Mutating a minibinder against a DUF6129 domain-containing protein

The target, from a DUF6129 domain-containing protein of Pseudomonadota: MIAPELIETVCQALAGGNARRPGIDRELREAFPGIAFSLCDDNDIPSRHKPLTTGEGFALYGIGSNGHCATLTSDPESASGLAIALTDDDDED

The starting binder, 88 residues long: SNYRVTVTEDGDTVTATLTEVGPDGDKVVAIAEATKNDDGTTTLKATFLDEDGETFTLTFTVDKTLDDYRAKFIALQNEGLKWAKLFQ

Computed backbone of the complex, before any changes:
């Protein structure tokens, strides 16, 4: 279960183009040591999956488990990690 | 269902492949690759199937060594450990 306040804090840390800053994943792991963070390209995640939230240049997905394998979830109660998918947001939006 | 874990090694990469064995043949259902980086960190890439059978890939950079992941992958082979635990 990932708290909504934590998701908001992560979004603030990723804001302003920070999702592409080198070392951002290490900073997040150090700030939230009980949470797994994946940093990936938007193409690594099929488009049918709903993100927890989106921001400038990124989408956040929940990482959960079905007991054997990892799953993607849009429900923070089911998530134990976060996947940060880097998106090609238009600069003019 | 019957599952087989295969662990292979090539250079700076160790790979574990989870295969479901059935009457219609083998099906790869998960792949985990651990690659040693120049800075001493390890990149873990894990690919899984979603409920529609499409793949998704999770990528982590961690301080654990390649030797640590080799041991974890061998444990998967021997015990059928839960693959989601590779990120925990």
């Amino acid at each position: 279960m990932i708290a909504p306040e934590l998701i908001e804090t992560v979004c603030q840390a990723l804001a302003g183009g920070n999702a592409r800053r080198p070392g951002i994943d290490r900073e997040l792991r150090e700030a939230f040591p009980g949470i797994a963070f994946s940093l990936c390209d938007d193409n690594d995640i099929p488009s049918r999956h709903k993100p927890l939230t989106t921001g400038e240049g990124f989408a956040l997905y929940g990482i959960g488990s079905n007991g054997h394998c990892a799953t993607l979830t849009s429900d923070p109660e089911s998530a134990s990690g976060l996947a940060i998918a880097l998106t090609d947001d238009d600069d003019e939006d | 269902s019957n599952y087989r874990v295969t662990v292979t090694e090539d250079g700076d990469t160790v790979t574990a492949t989870l295969t479901e064995v059935g009457p219609d043949g083998d099906k790869v259902v998960a792949i985990a690759e651990a690659t040693k980086n120049d800075d001493g960190t390890t990149t873990l890439k894990a690919t899984f199937l979603d409920e529609d059978g499409e793949t998704f890939t999770l990528t982590f950079t961690v301080d654990k060594t390649l030797d640590d992941y080799r041991a974890k992958f061998i444990a998967l082979q021997n015990e059928g450990l839960k693959w989601a635990k590779l990120f925990q």

The site centres on target strands carrying S38, L39, I63, A70 and L72. Around them lie a loop with P46, R48 and H49, another with G67, H68 and C69, and a helix with R26 and R29. The binder pairs its fifth strand with the backbone of target L39. Nothing here is measured: structures and binding effects alike are computed. Each variant is built on the running best, initially the starting binder, and compared with it.

Problem. Say whether T55I hurts or helps binding.

Solution. It is predicted to hurt badly. Binder T55, on the fifth strand, only grazes target D44 and P46, yet with isoleucine the binder cannot be placed reliably. Such faint contacts do not explain the loss.

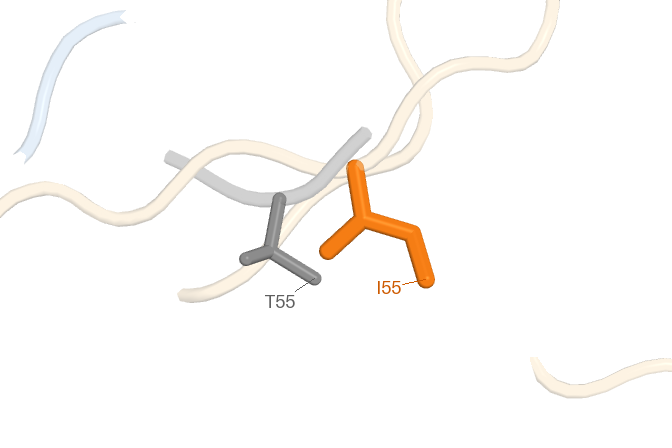
T55I, with the old side chain gray and the new one orange; target residues, blue in other close-ups, are too distant to appear. Each close-up shows one of several predicted models, with close polar atoms joined by dashes; only those that persist from model to model count as bonds in the text.

Problem. Does the E51Y, D63N variant still hold onto the target as well as before?

Solution. No, its predicted hold is far weaker. Binder loop residues E51 and D63 form salt bridges with target R48 and R26, respectively. With both charges gone, no convincing complex emerges, though either mutation could be responsible.

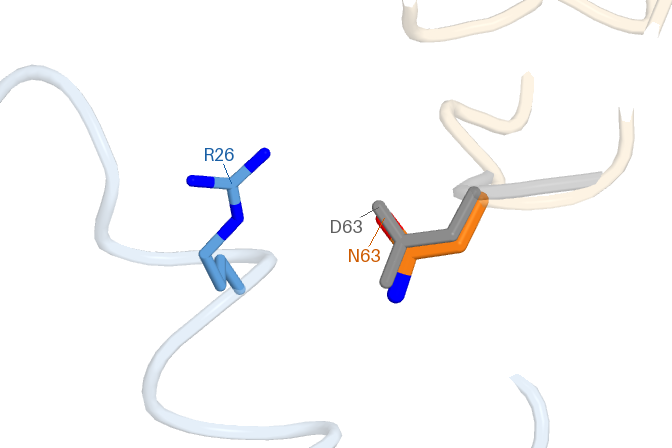
D63N near target R26, with the variant laid onto the earlier pose.

Problem. Are V62T and K82N together worth making?

Solution. Probably, yes. A gain in binding is predicted. Binder loop residue K82 rests against target G67, whereas asparagine hydrogen-bonds to target S65. Binder position 62, on the fifth strand, makes no lasting contact either way. The new bond may help, but the mutations come together and other contacts shift, with binder T57 leaving target D44. Both carry forward.

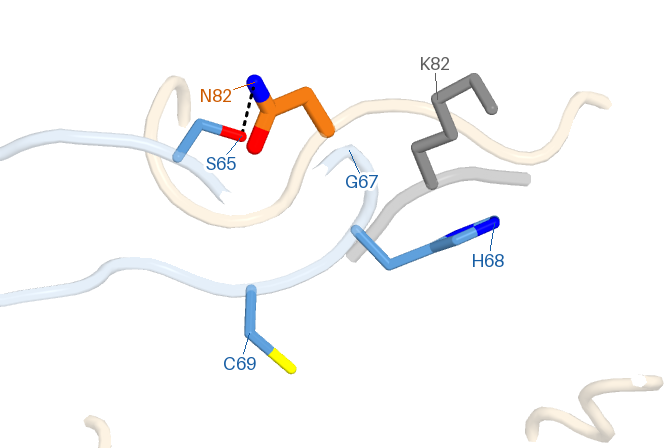
K82N with target S65, G67, H68 and C69.

Problem. Say whether F56E hurts or helps binding.

Solution. It hurts severely in the prediction. Binder F56, on the fifth strand, lies against target T71 and L72. Glutamate leaves no dependable binding arrangement, probably because a charge suits this largely nonpolar patch poorly.

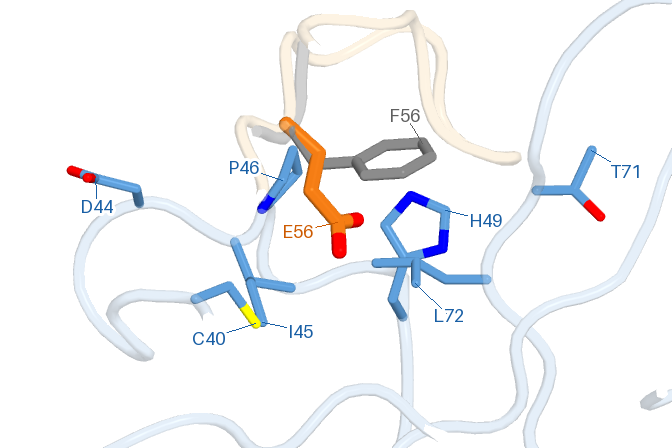
F56E laid onto the earlier pose, near target residues including D44, T71 and L72.

Problem. Does the L58F variant hold on as well as the running best?

Solution. No, it is expected to hold less well. Binder L58, on the fifth strand, touches target C40 and I63; phenylalanine also reaches target S38, L72 and A83. The ring may crowd a space that fits leucine, so more contact need not mean a better fit.

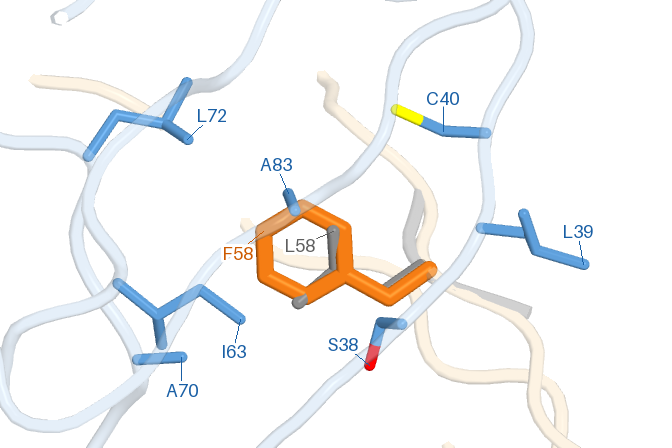
L58F among target residues including S38, C40, I63, L72 and A83.

Problem. Consider E54F with N82S. Worth it?

Solution. Probably not; binding is predicted to fall. Binder position 54, on the fifth strand, still meets target P46, and serine at binder position 82 keeps the hydrogen bond to target S65. These contacts neither explain the loss nor single out a mutation.

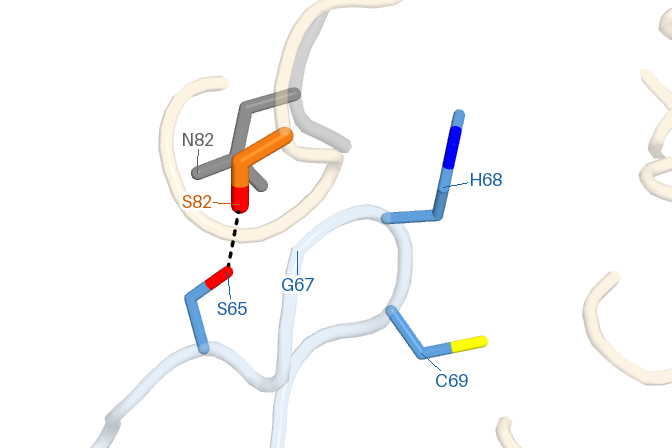
N82S with target S65, G67, H68 and C69.

Problem. Say whether F87L hurts or helps binding.

Solution. It is predicted to help. In the binder's second helix, F87 leans on target S38, while leucine meets target I63 instead, plausibly a better partner for a nonpolar side chain. Binder D50 also gains contact with target R48. F87L joins the running best.

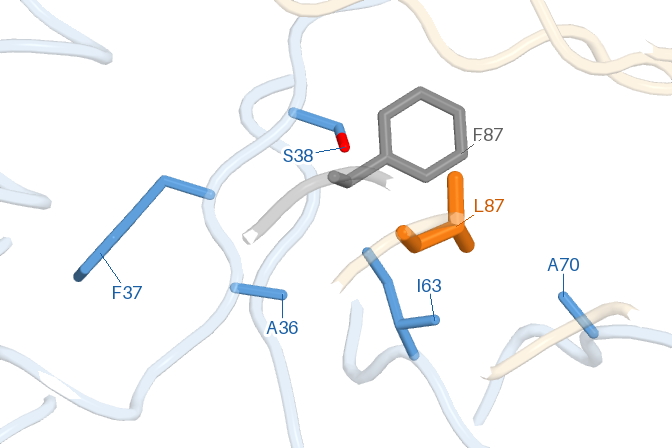
F87L with target A36, F37, S38, I63 and A70.

Problem. Does the E54D variant still hold on as well as before?

Solution. Yes, and even better, as modelled. The shorter side chain keeps its charge and its contact with target P46. Elsewhere, the backbone of binder L87 gains a hydrogen bond to target R29, and binder D50 leaves target R48. The cause of the gain is unclear. E54D carries forward.

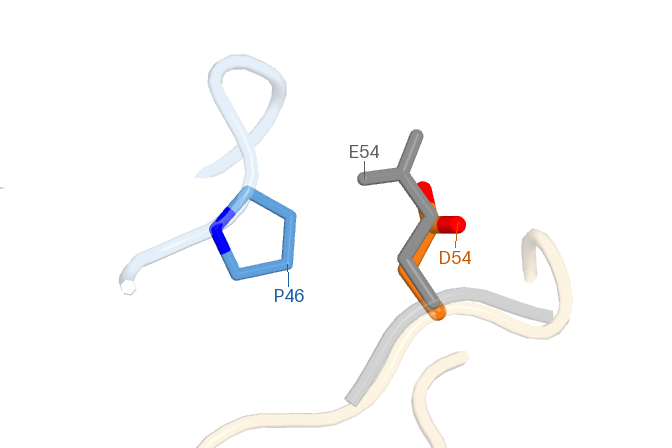
E54D beside target P46.

Problem. Is D54G with N82L worth making?

Solution. Probably not; predicted binding falls sharply. Glycine loses contact with target P46. Leucine cannot hydrogen-bond to target S65, and trades contact with target G67 for a brush with H68. Either loss could matter.

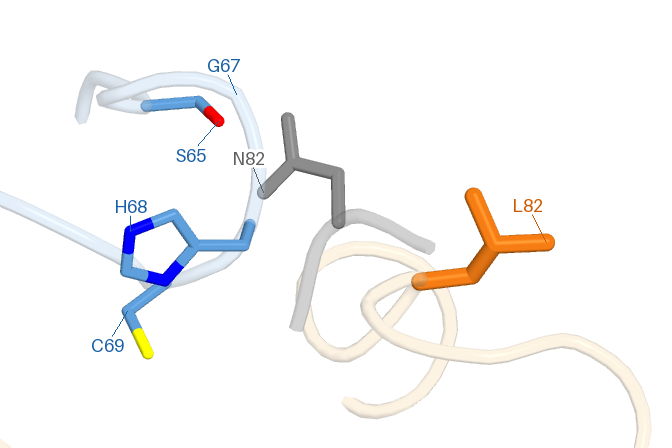
N82L with target S65, G67, H68 and C69.

Problem. Say whether F60R hurts or helps binding.

Solution. It is expected to hurt. Binder F60, on the fifth strand, lies against target R29. Arginine keeps that contact but brings two positive charges together, which probably contributes. The hydrogen bond between binder L87 and target R29 also disappears.

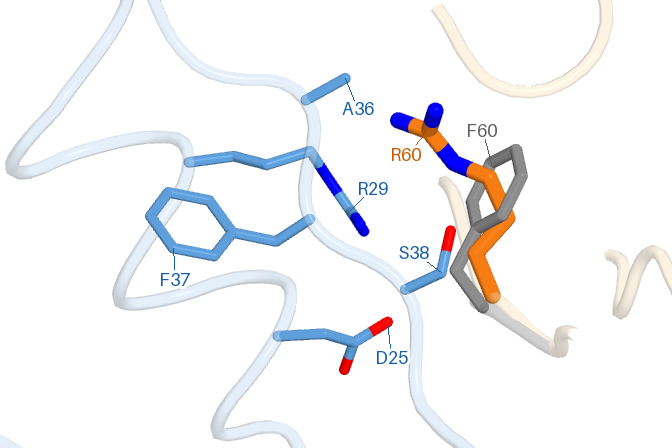
F60R with target D25, R29, A36, F37 and S38.

Problem. Does the F48K variant keep its hold on the target?

Solution. No, the computed hold is much weaker. Binder F48, on the fourth strand, covers target C69 and A70. With lysine, the binder's placement becomes uncertain, suggesting that this patch needs a nonpolar cover.

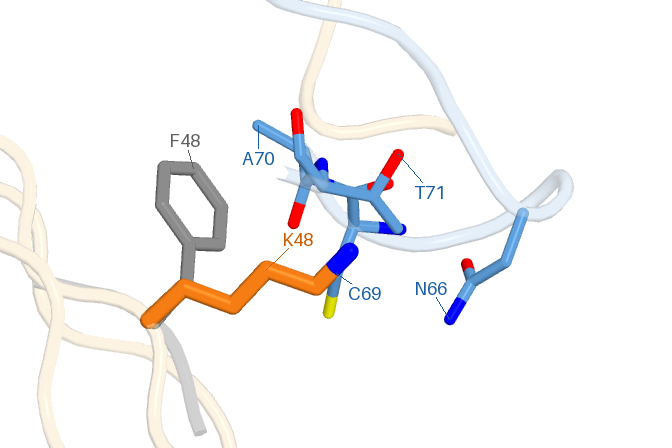
F48K laid onto the earlier pose, with target N66, C69, A70 and T71.

Problem. Consider F60H. Worth it?

Solution. Probably not; a large drop in binding is predicted. Histidine still touches target R29 and adds a hydrogen bond to the backbone of target F37, but binder L87 again loses its bond to R29. Histidine is usually neutral, so repulsion cannot explain both replacements of F60. Phenylalanine's nonpolar ring may be what counts.

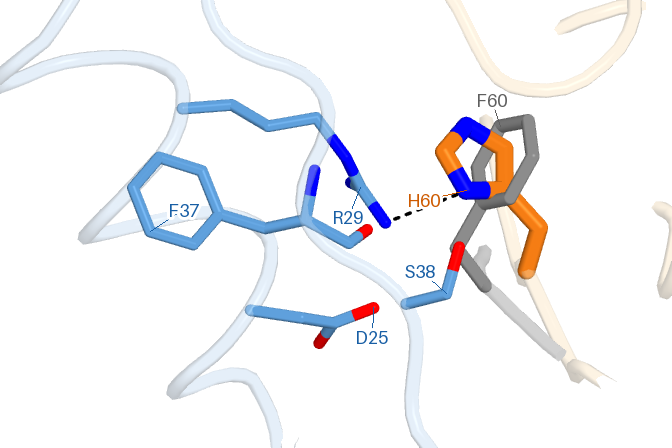
F60H with target D25, R29, F37 and S38.

Problem. Say whether N82E with Q88L hurts or helps binding.

Solution. The pair is predicted to hurt greatly. Glutamate loses the bond to target S65 and only skims target G67 and H68. At the binder's end, leucine settles against target A36, which glutamine merely grazes. The lost bond is a plausible cause, but neither mutation is tested alone.

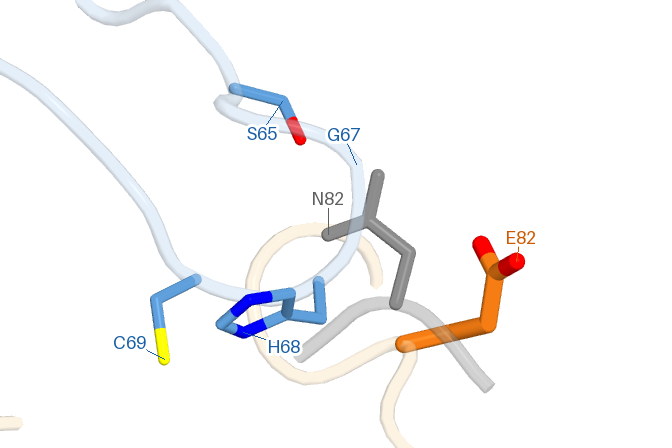
N82E with target S65, G67, H68 and C69.

Problem. Does the A84G variant hold on as well as before?

Solution. No, it is modelled to hold far less well. Binder A84 sits against target A70, while glycine only brushes target H68, C69 and A70. Binder Y3 also leaves H68. Removing the methyl group probably loosens the fit and may destabilize the second helix, where it sits.

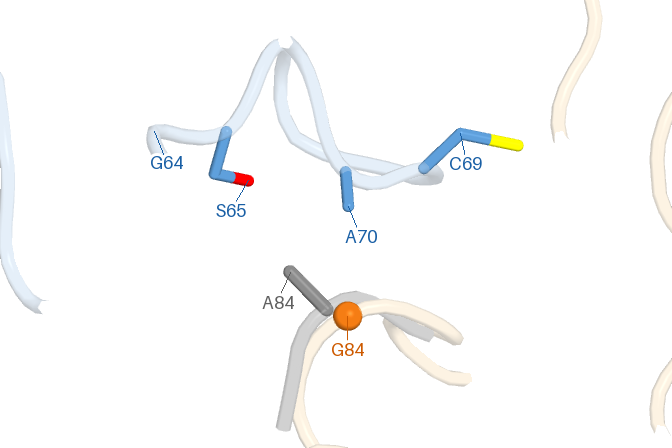
A84G with target G64, S65, C69 and A70.

Problem. Is L18V worth making?

Solution. Probably not; binding is predicted to fall steeply. Binder L18, on the second strand, just reaches target C69, and valine loses that touch. Binder D50 and L58 also lose packing against target H49 and C40, respectively, so L18 may support the interface indirectly.

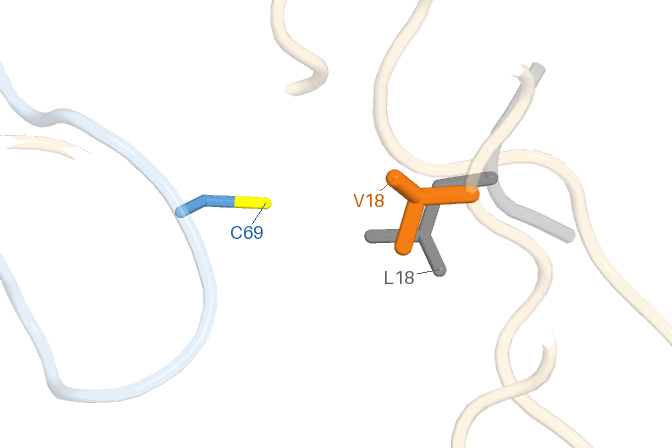
L18V near target C69.

Problem. Say whether A30L hurts or helps binding.

Solution. It is predicted to hurt a great deal. Binder A30, on the third strand, lightly touches target C69; leucine makes no stable contact. Farther away, binder D50 loses its hydrogen bond to target H49, and the salt bridges to target R48 rearrange. The extra bulk may disturb the binder's own packing.

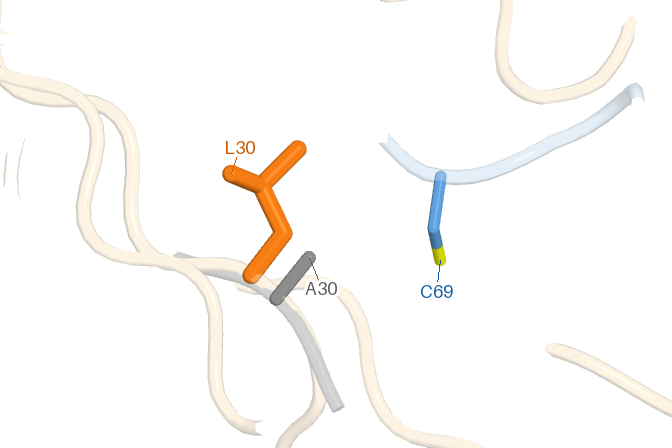
A30L near target C69.

The best design overall carries E54D, V62T, K82N and F87L, and is predicted to bind far better than the start.

Its sequence: SNYRVTVTEDGDTVTATLTEVGPDGDKVVAIAEATKNDDGTTTLKATFLDEDGDTFTLTFTTDKTLDDYRAKFIALQNEGLNWAKLLQ

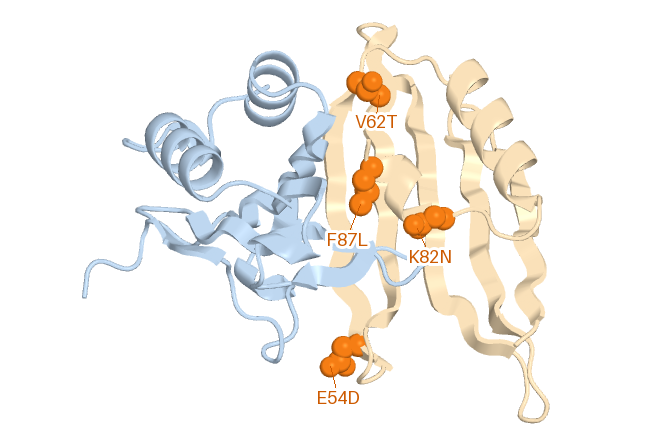
The final complex, target pale blue and binder pale orange, with side chains that differ from the start as orange spheres.

Against this target, the predictions favor a binder strand paired with target L39 and surrounded by well-fitted nonpolar side chains. Binder F48 covers target C69 and A70, binder F56 meets target T71 and L72, and binder L58 and L87 share target I63. Binder A84 fits against target A70, and binder F60 against target R29.

At the rim, they favor acidic binder residues E51 and D52 facing target R48, and binder D63 facing target R26. Aspartate is preferred at binder position 54, beside target P46. Asparagine at binder position 82, bonded to target S65, also appears favored, although that position only ever changes alongside another.

The predictions argue against charged replacements for binder F48 and F56, polar ones for F60, and phenylalanine at positions 58 or 87. They also disfavor glycine at binder position 84 and the mutations T55I, L18V and A30L, at positions that matter despite scarcely touching the target.